The target was a bacterial CGNR zinc finger domain-containing protein.

Target sequence: MRIESLYSHLSDHLFINFLNTIRHEYDQTTDILEKKDVDEWFSLMKDEQLLTDRQIEKLKEAPVSIHELQSFRDRWRTYLQHSSNELPIDELERSTKETPLSFELSSGSLVPVPHRGGTDGFLSLLSFLMLQAYENSTFSKVKNCDNPTCLALFVDKKGKRKWCSMKVCGNRVKAQKHYDKKKAES

Starting minibinder sequence: MREVLREYGVEEEKVEKVVEVIKRYLKENGLPGPGSPVFSFFSSKDAYVKFLMKAIKDPSSLSKEERKFLKKNKNSVYILRYYIKKALGI

Predicted complex (target, then binder):
Amino acid sequence: MRIESLYSHLSDHLFINFLNTIRHEYDQTTDILEKKDVDEWFSLMKDEQLLTDRQIEKLKEAPVSIHELQSFRDRWRTYLQHSSNELPIDELERSTKETPLSFELSSGSLVPVPHRGGTDGFLSLLSFLMLQAYENSTFSKVKNCDNPTCLALFVDKKGKRKWCSMKVCGNRVKAQKHYDKKKAES
Amino acid sequence: MREVLREYGVEEEKVEKVVEVIKRYLKENGLPGPGSPVFSFFSSKDAYVKFLMKAIKDPSSLSKEERKFLKKNKNSVYILRYYIKKALGI
Repeated sequence: MRIESLYSHLSDHLFINFLNTIRHEYDQTTDILEKKDVDEWFSLMKDEQLLTDRQIEKLKEAPVSIHELQSFRDRWRTYLQHSSNELPIDELERSTKETPLSFELSSGSLVPVPHRGGTDGFLSLLSFLMLQAYENSTFSKVKNCDNPTCLALFVDKKGKRKWCSMKVCGNRVKAQKHYDKKKAES
Repeated sequence: MREVLREYGVEEEKVEKVVEVIKRYLKENGLPGPGSPVFSFFSSKDAYVKFLMKAIKDPSSLSKEERKFLKKNKNSVYILRYYIKKALGI
């Protein structure tokens, strides 16, 4: 199964696609970080123009700990679930201070490149992008899909989006309502 | 916690593995004690573990209130359920 088929939708934000590496569908939870090689995920992010060849080349210079990536993902998903709590932005700042980034020009754009590869480099790059999203108010617009069994996160730019994908979760909620109505009439 | 796991048929050889999974997840996700969303709804760790085991093995036995908790806290519940199921080999 291709890695892109494991997503209900792809975001134009790298950190959203990373947080969505865990998916719940039809009473099954799938962890993409365990099911697929992380290099395949990097390749998907390149195809989505969210990572460059230079960044991926750097990240591959050292091993990636799947457990550390899962831990970061699961913590930040939990922080986002409790919207009334103060977000621990200091964690992101510490990551970028412990693994600094340089900025390189590529095709007229500044590209952040971590000083180390592997886990530390990836989490520093991710933390930098999340700090940017916090600064420009994008991070505060992150929402969970309204489908009660879907874990997908998305950026709700206008405050009116209910589903990660109408085709996927909008249709499932309609189908579930029809089923529940039919069962109740039995 | 161990008694509840045994009550739901967790093999003795897997009990400590499941206990470690639950404790690590709760610690890493800031759910260690009083005032957390878990303990504002559940009266004890055992009540929470019983809820998790029902969600895994007999979801139809969840109360209306437990189903509401699941929907409101779906992220943490489904992820922890996933890790417990892995520890059980299911």

All structures and outcomes described here were predicted by computation, and none was measured in an experiment.

The first mutant combined p.Arg81Phe and p.Tyr82Glu in the binder's fifth helix. Arg81 had formed a salt bridge and a backbone hydrogen bond with target Asp27, while Tyr82 had rested against target Thr29 and Asp31 and hydrogen-bonded to Glu34. The pair was computed to be strongly unfavorable. No reliable bound arrangement emerged. A glutamate facing acidic residues may have been repelled, although the mutations were not tested separately.

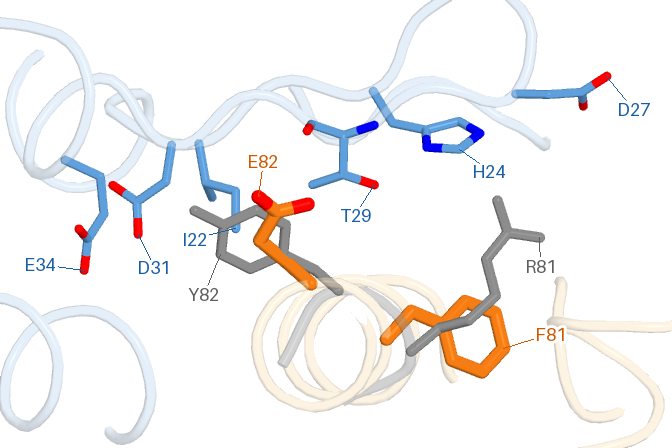
The p.Arg81Phe and p.Tyr82Glu sites near target Asp27, Thr29, Asp31 and Glu34, with old side chains in gray, new ones in orange and target residues in blue. The close-ups each come from a single predicted structure, whose polar contacts are dashed; some don't hold up in repeat predictions, and the text doesn't count them.

In the third helix, p.Pro37Phe replaced a proline that lay against target His82. The computed effect was neutral, so the parent sequence stayed. Phenylalanine also met His82, but a few contacts of the fifth helix disappeared, perhaps offsetting any benefit from the larger ring.

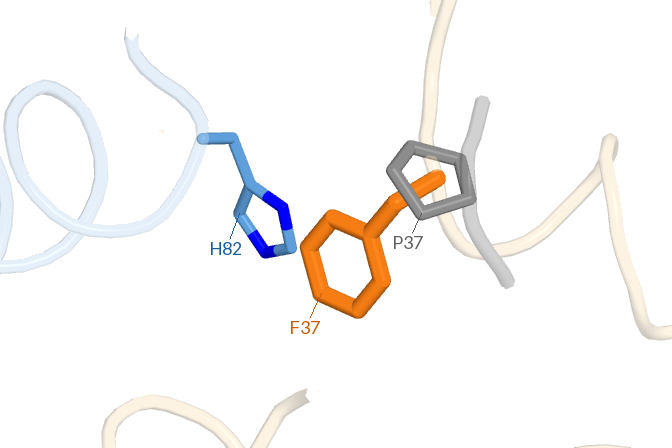
The p.Pro37Phe mutation beside target His82.

The mutation p.Ser76Asn altered a fifth-helix residue whose side chain and backbone had hydrogen-bonded to target Gln81. It was expected to help, and this mutant became the parent sequence. Asn76 bonded to target Thr78 instead, and binder Asn75 traded its backbone hydrogen bond to Gln81 for packing against it. The longer amide side chain probably reached a better-placed partner on the target helix.

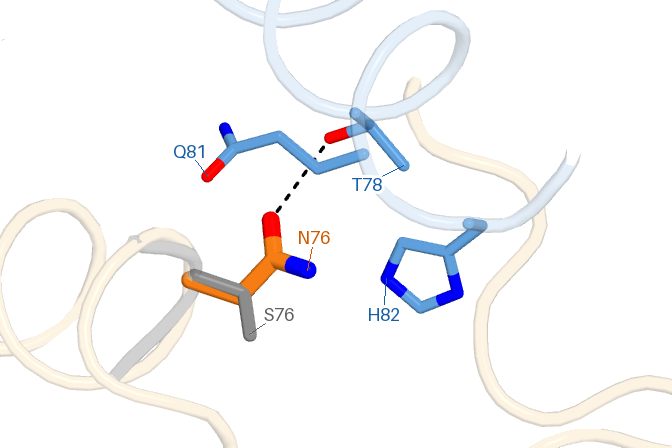
The p.Ser76Asn mutation with target Thr78, Gln81 and His82.

Next came p.Arg24Lys with p.Tyr82Lys. Arg24, in the second helix, had packed against and hydrogen-bonded to target His67, and Tyr82 now touched target Thr29 and Asp31. This combination was expected to hurt and was dropped. Lys24 made no lasting contact. Lys82 retained the tyrosine's partners, reached target Ile22 and formed salt bridges with Asp31 and Glu34, but it also approached target Arg73, whose positive charge may have offset those attractions.

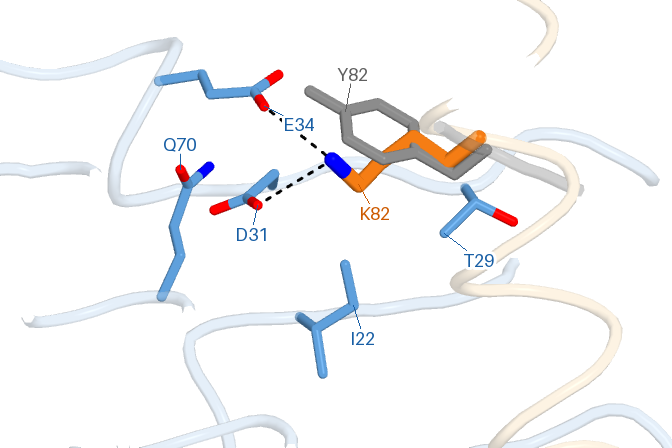
The p.Tyr82Lys mutation among target Ile22, Thr29, Asp31 and Glu34.

The same positions, facing target His67 and the Thr29 and Asp31 strand, then received p.Arg24Phe and p.Tyr82Gln. The computed result was unfavorable. Phe24 leaned on His67 without a hydrogen bond, and Gln82 touched only Thr29. Binder Glu28 gained a salt bridge to target Arg75, while binder Tyr78 lost target Thr149. Thinner packing along the fifth helix was one plausible cost.

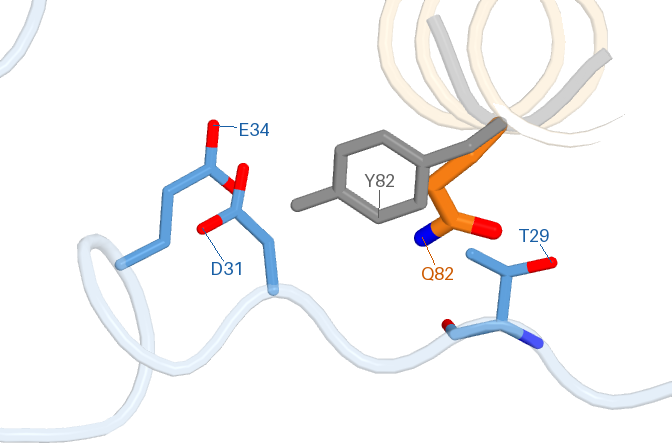
The p.Tyr82Gln mutation near target Thr29, Asp31 and Glu34.

Another mutant paired p.Arg24Tyr, at the contact with target His67, with p.Tyr82Lys, over target Thr29 and Asp31. It was expected to make little difference and was not adopted. Tyr24 preserved both packing and hydrogen bonding to His67, and Lys82 behaved as before. Because this mutant differed from the double-lysine one only at position 24, tyrosine appeared to be the better companion for Lys82, possibly by holding on to His67.

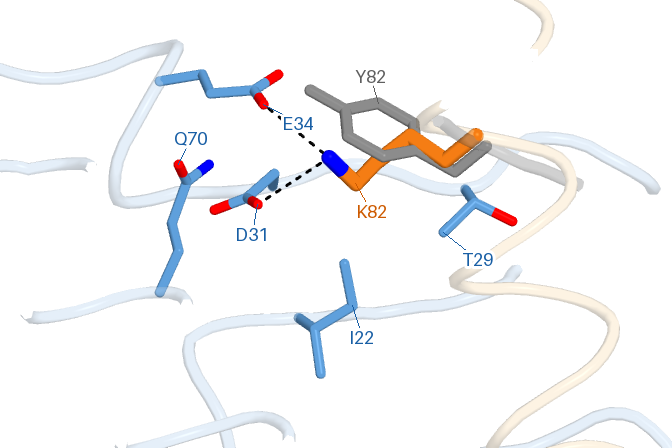
The p.Tyr82Lys mutation facing target Ile22, Thr29, Asp31 and Glu34.

The mutations p.Lys74His and p.Arg81Glu both fell in the fifth helix. Lys74 had hydrogen-bonded to target Asn144 and the backbone of Cys145, Asn147 and Cys150, and had packed against Pro148, Cys150 and Leu151. Arg81 had paired with target Asp27. Together the mutations were computed to be favorable, and both entered the parent sequence. His74 bonded to the backbone of Pro148 and Cys150 and rested on Pro148, whereas Glu81 had no persistent partner. A compact, less flexible ring may have suited this loop, but the shorter contact list did not explain the gain, and neither mutation could be credited alone.

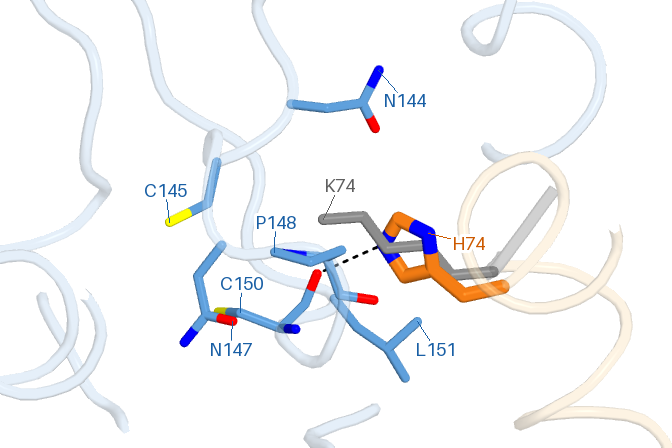
The p.Lys74His mutation at the target segment from Asn144 to Leu151.

The mutation p.Pro37Phe was then made in this new parent sequence, where Pro37 no longer touched the target consistently. This time it was expected to hurt. Phe37 reached target His82, and binder Asn75 and Tyr82 gained contacts with target Gln81 and Glu34, respectively. These additions did not account for the loss, though removing proline might have disturbed the local backbone.

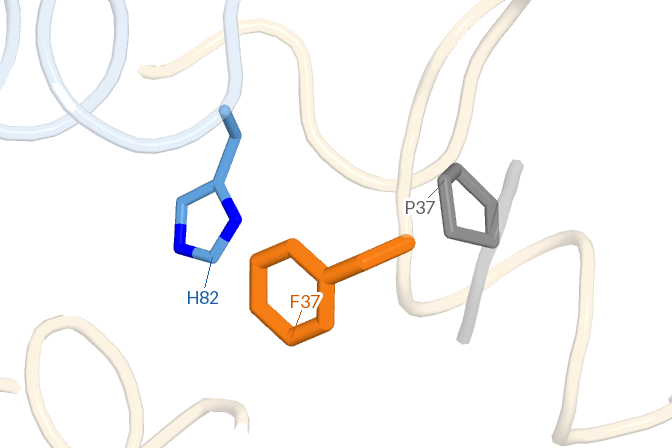
The p.Pro37Phe mutation next to target His82.

With p.Tyr82Ala, the ring covering target Thr29 and Asp31 was cut back to a methyl group. The change was computed to be strongly unfavorable. Ala82 touched only Thr29, and a new hydrogen bond from binder Glu28 to target His67 did not compensate. This single mutation suggested that position 82 needed enough bulk to cover the strand.

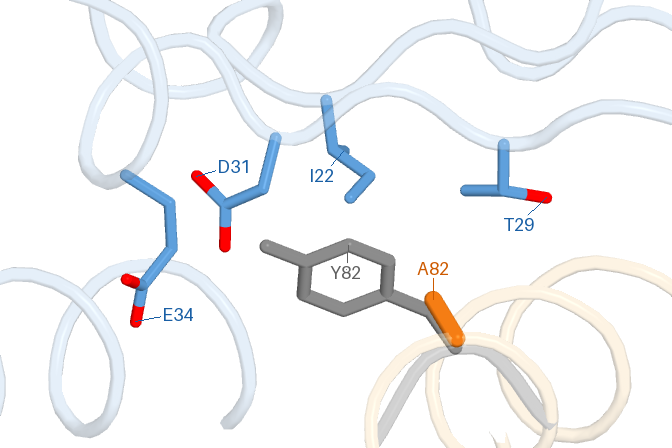
The p.Tyr82Ala mutation with target Ile22, Thr29, Asp31 and Glu34.

The mutation p.Arg24Ser shortened the side chain that had packed against and bonded to target His67. Its predicted effect was neutral, and arginine was retained. Ser24 made no stable contact, so the His67 interaction seemed dispensable when the rest of this parent sequence was intact.

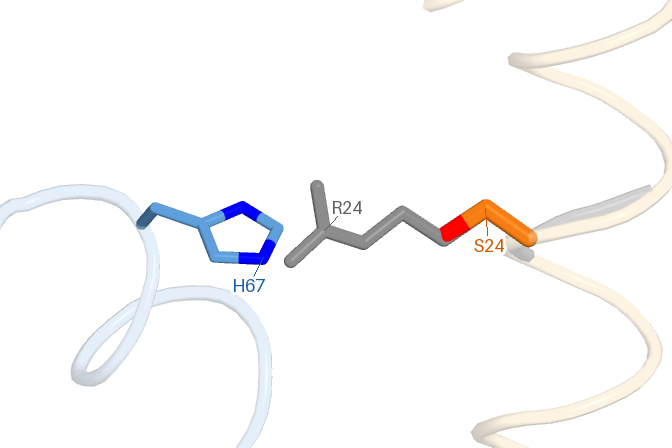
The p.Arg24Ser mutation opposite target His67.

A further mutant joined p.Arg24Ala to p.Tyr82Lys, again changing the partners of target His67 and of Thr29 and Asp31. It was expected to hurt considerably. Ala24 lost touch with the target, while Lys82 once more bridged to Asp31 and Glu34 close to Arg73. Given the tolerance for Ser24, the lysine or the combination seemed a likelier cause than the loss of His67 alone.

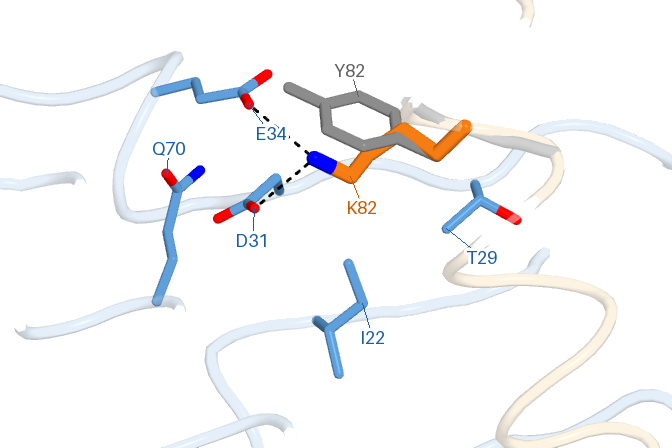
The p.Tyr82Lys mutation beside target Ile22, Thr29, Asp31 and Glu34.

The pair p.Glu28Asp and p.Asn75Glu involved both main binding helices. Glu28, in the second, had hydrogen-bonded to target Ser71. Asn75, in the fifth, had bonded to target Arg77 and packed against Gln81. The outcome was computed to be highly unfavorable. Asp28 only grazed Ser71 and Arg75, while Glu75 formed a salt bridge with Arg77 and packed against it, Gln81 and Leu151. Stripping water from a carboxylate in these close quarters may have cost more than the salt bridge returned.

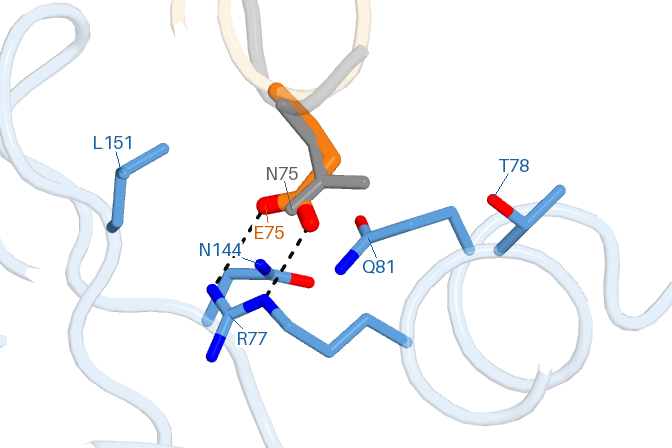
The p.Asn75Glu mutation among target Arg77, Gln81 and Leu151.

Next, p.Arg24Lys, at the target His67 contact, accompanied p.Tyr83Arg. Tyr83, in the fifth helix, had hydrogen-bonded to target Arg73 and Asp74 and lain against the latter. A large unfavorable effect was computed. Lys24 again lacked a steady partner, and Arg83 formed a salt bridge with Asp74 but brought its charge near Arg73. A neutral tyrosine plausibly served these oppositely charged neighbors better, though its role was not isolated.

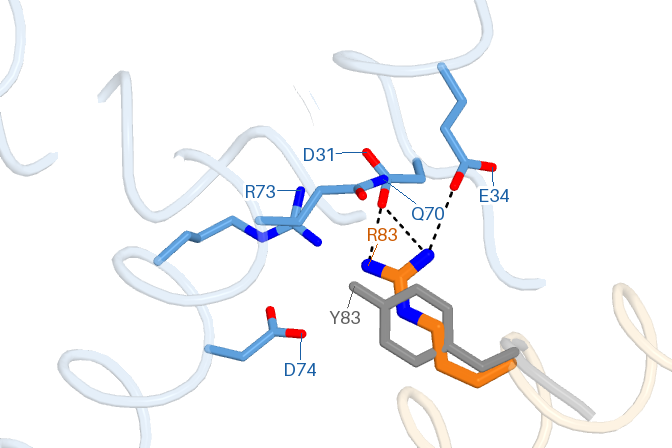
The p.Tyr83Arg mutation near target Arg73 and Asp74.

The mutation p.Ile79Val removed one carbon from a fifth-helix side chain packed against target Ile22. It was expected to hurt severely. Val79 still touched Ile22, and a few contacts appeared elsewhere, so the pattern of contacts gave no clear explanation. A small gap in a snug hydrophobic fit, or valine's lower helix propensity, could have been responsible.

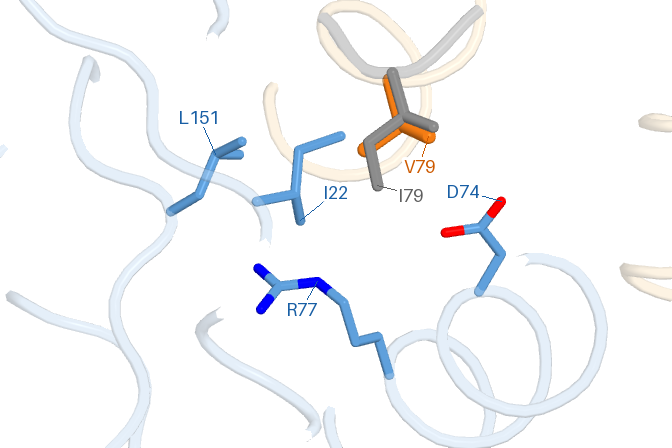
The p.Ile79Val mutation with target Ile22, Asp74, Arg77 and Leu151.

In the following mutant, p.Arg24Asn changed the partner of target His67, and p.Lys86Tyr replaced a fifth-helix lysine that had formed a salt bridge with target Glu34. The pair was computed to be unfavorable. Asn24 held no regular contact, and Tyr86 offered Glu34 only a hydrogen bond. Since serine had been tolerated at position 24, the lost charge pairing was the more likely cause.

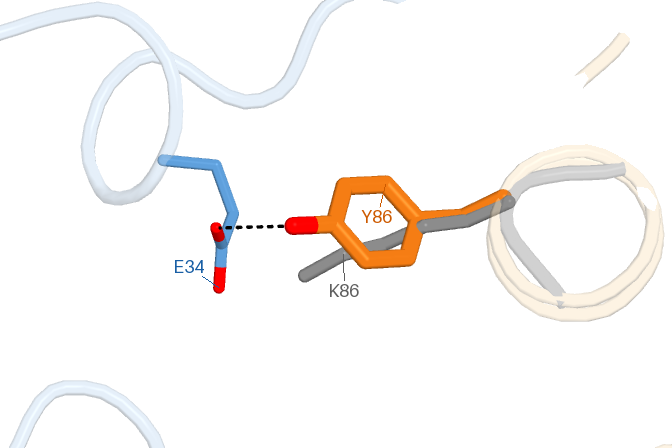
The p.Lys86Tyr mutation beside target Glu34.

The mutation p.Glu28Asp, at the hydrogen bond to target Ser71, was also combined with p.Lys85Arg, at a fifth-helix position that just brushed target Asp27. No appreciable change was expected, and the parent sequence stood. Asp28 made only glancing contacts, Arg85 made no lasting ones, and binder Arg24 let go of target His67. This tolerance pointed toward p.Asn75Glu as the costly member of the earlier pair.

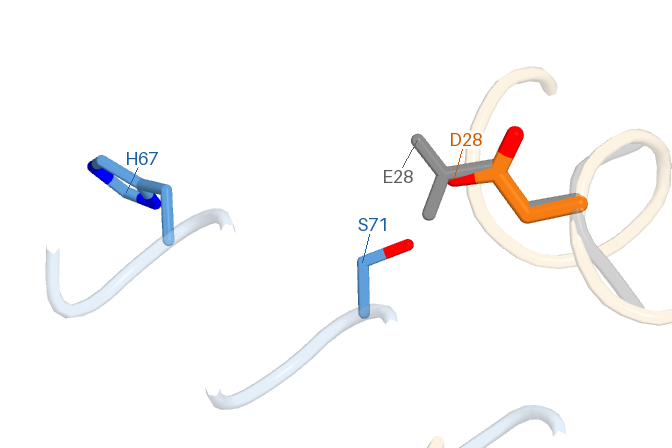
The p.Glu28Asp mutation near target His67 and Ser71.

The mutations p.Arg24Glu and p.Lys86Pro replaced the basic residues that had engaged target His67 and Glu34, respectively. This mutant was expected to hurt greatly. It yielded no trustworthy placement on the target. Proline could have both disrupted the fifth helix and removed its salt bridge to Glu34, although the charge reversal at position 24 might also have contributed.

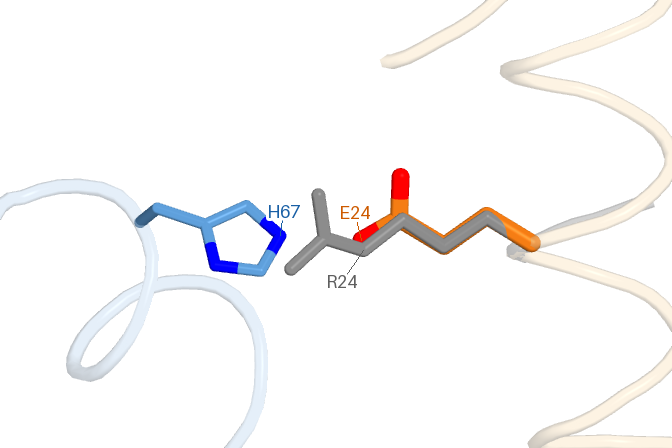
The p.Arg24Glu mutation near target His67, with the mutant superimposed on the pose of the parent sequence.

The best design carried p.Lys74His, p.Ser76Asn and p.Arg81Glu. It was computed to be far more favorable than the starting design, with a confidently predicted interface.

Final sequence: MREVLREYGVEEEKVEKVVEVIKRYLKENGLPGPGSPVFSFFSSKDAYVKFLMKAIKDPSSLSKEERKFLKKNHNNVYILEYYIKKALGI

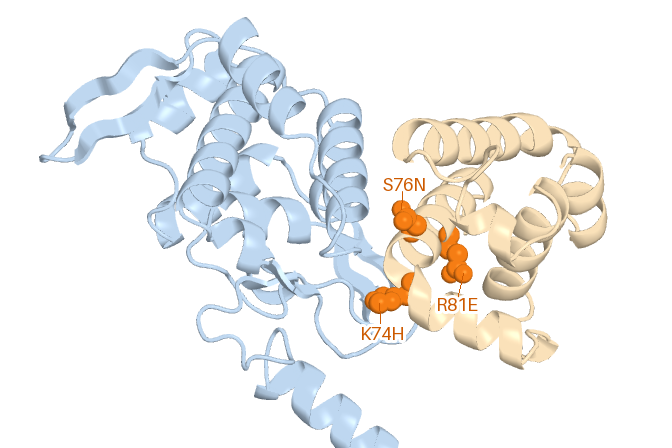
The final complex, with the target in pale blue, the binder in pale orange and the side chains that differ from the start as orange spheres.

The predictions favored an interface carried mainly by the binder's fifth helix. The clearest preferences were for isoleucine at 79 against target Ile22, a bulky tyrosine at 82 over target Thr29 and Asp31, and asparagine at 76 bonding to target Thr78. Paired mutations gave weaker support to His74 at the target's Pro148 loop, introduced along with Glu81, and to a neutral Asn75 by target Arg77, Tyr83 by target Arg73 and Asp74, and a positive Lys86 by target Glu34. Binder Tyr78 packed against target His24, Thr149 and Leu151 but was never varied. In the second helix, positions 24 and 28 appeared more forgiving.

The predictions argued against shrinking residues 79 or 82, placing phenylalanine at 37 or putting proline in the fifth helix. They also gave no support to adding charge at 75, 82 or 83, where new salt bridges never came with an improvement. Close packing and well-placed neutral hydrogen bonds appeared to suit this target better.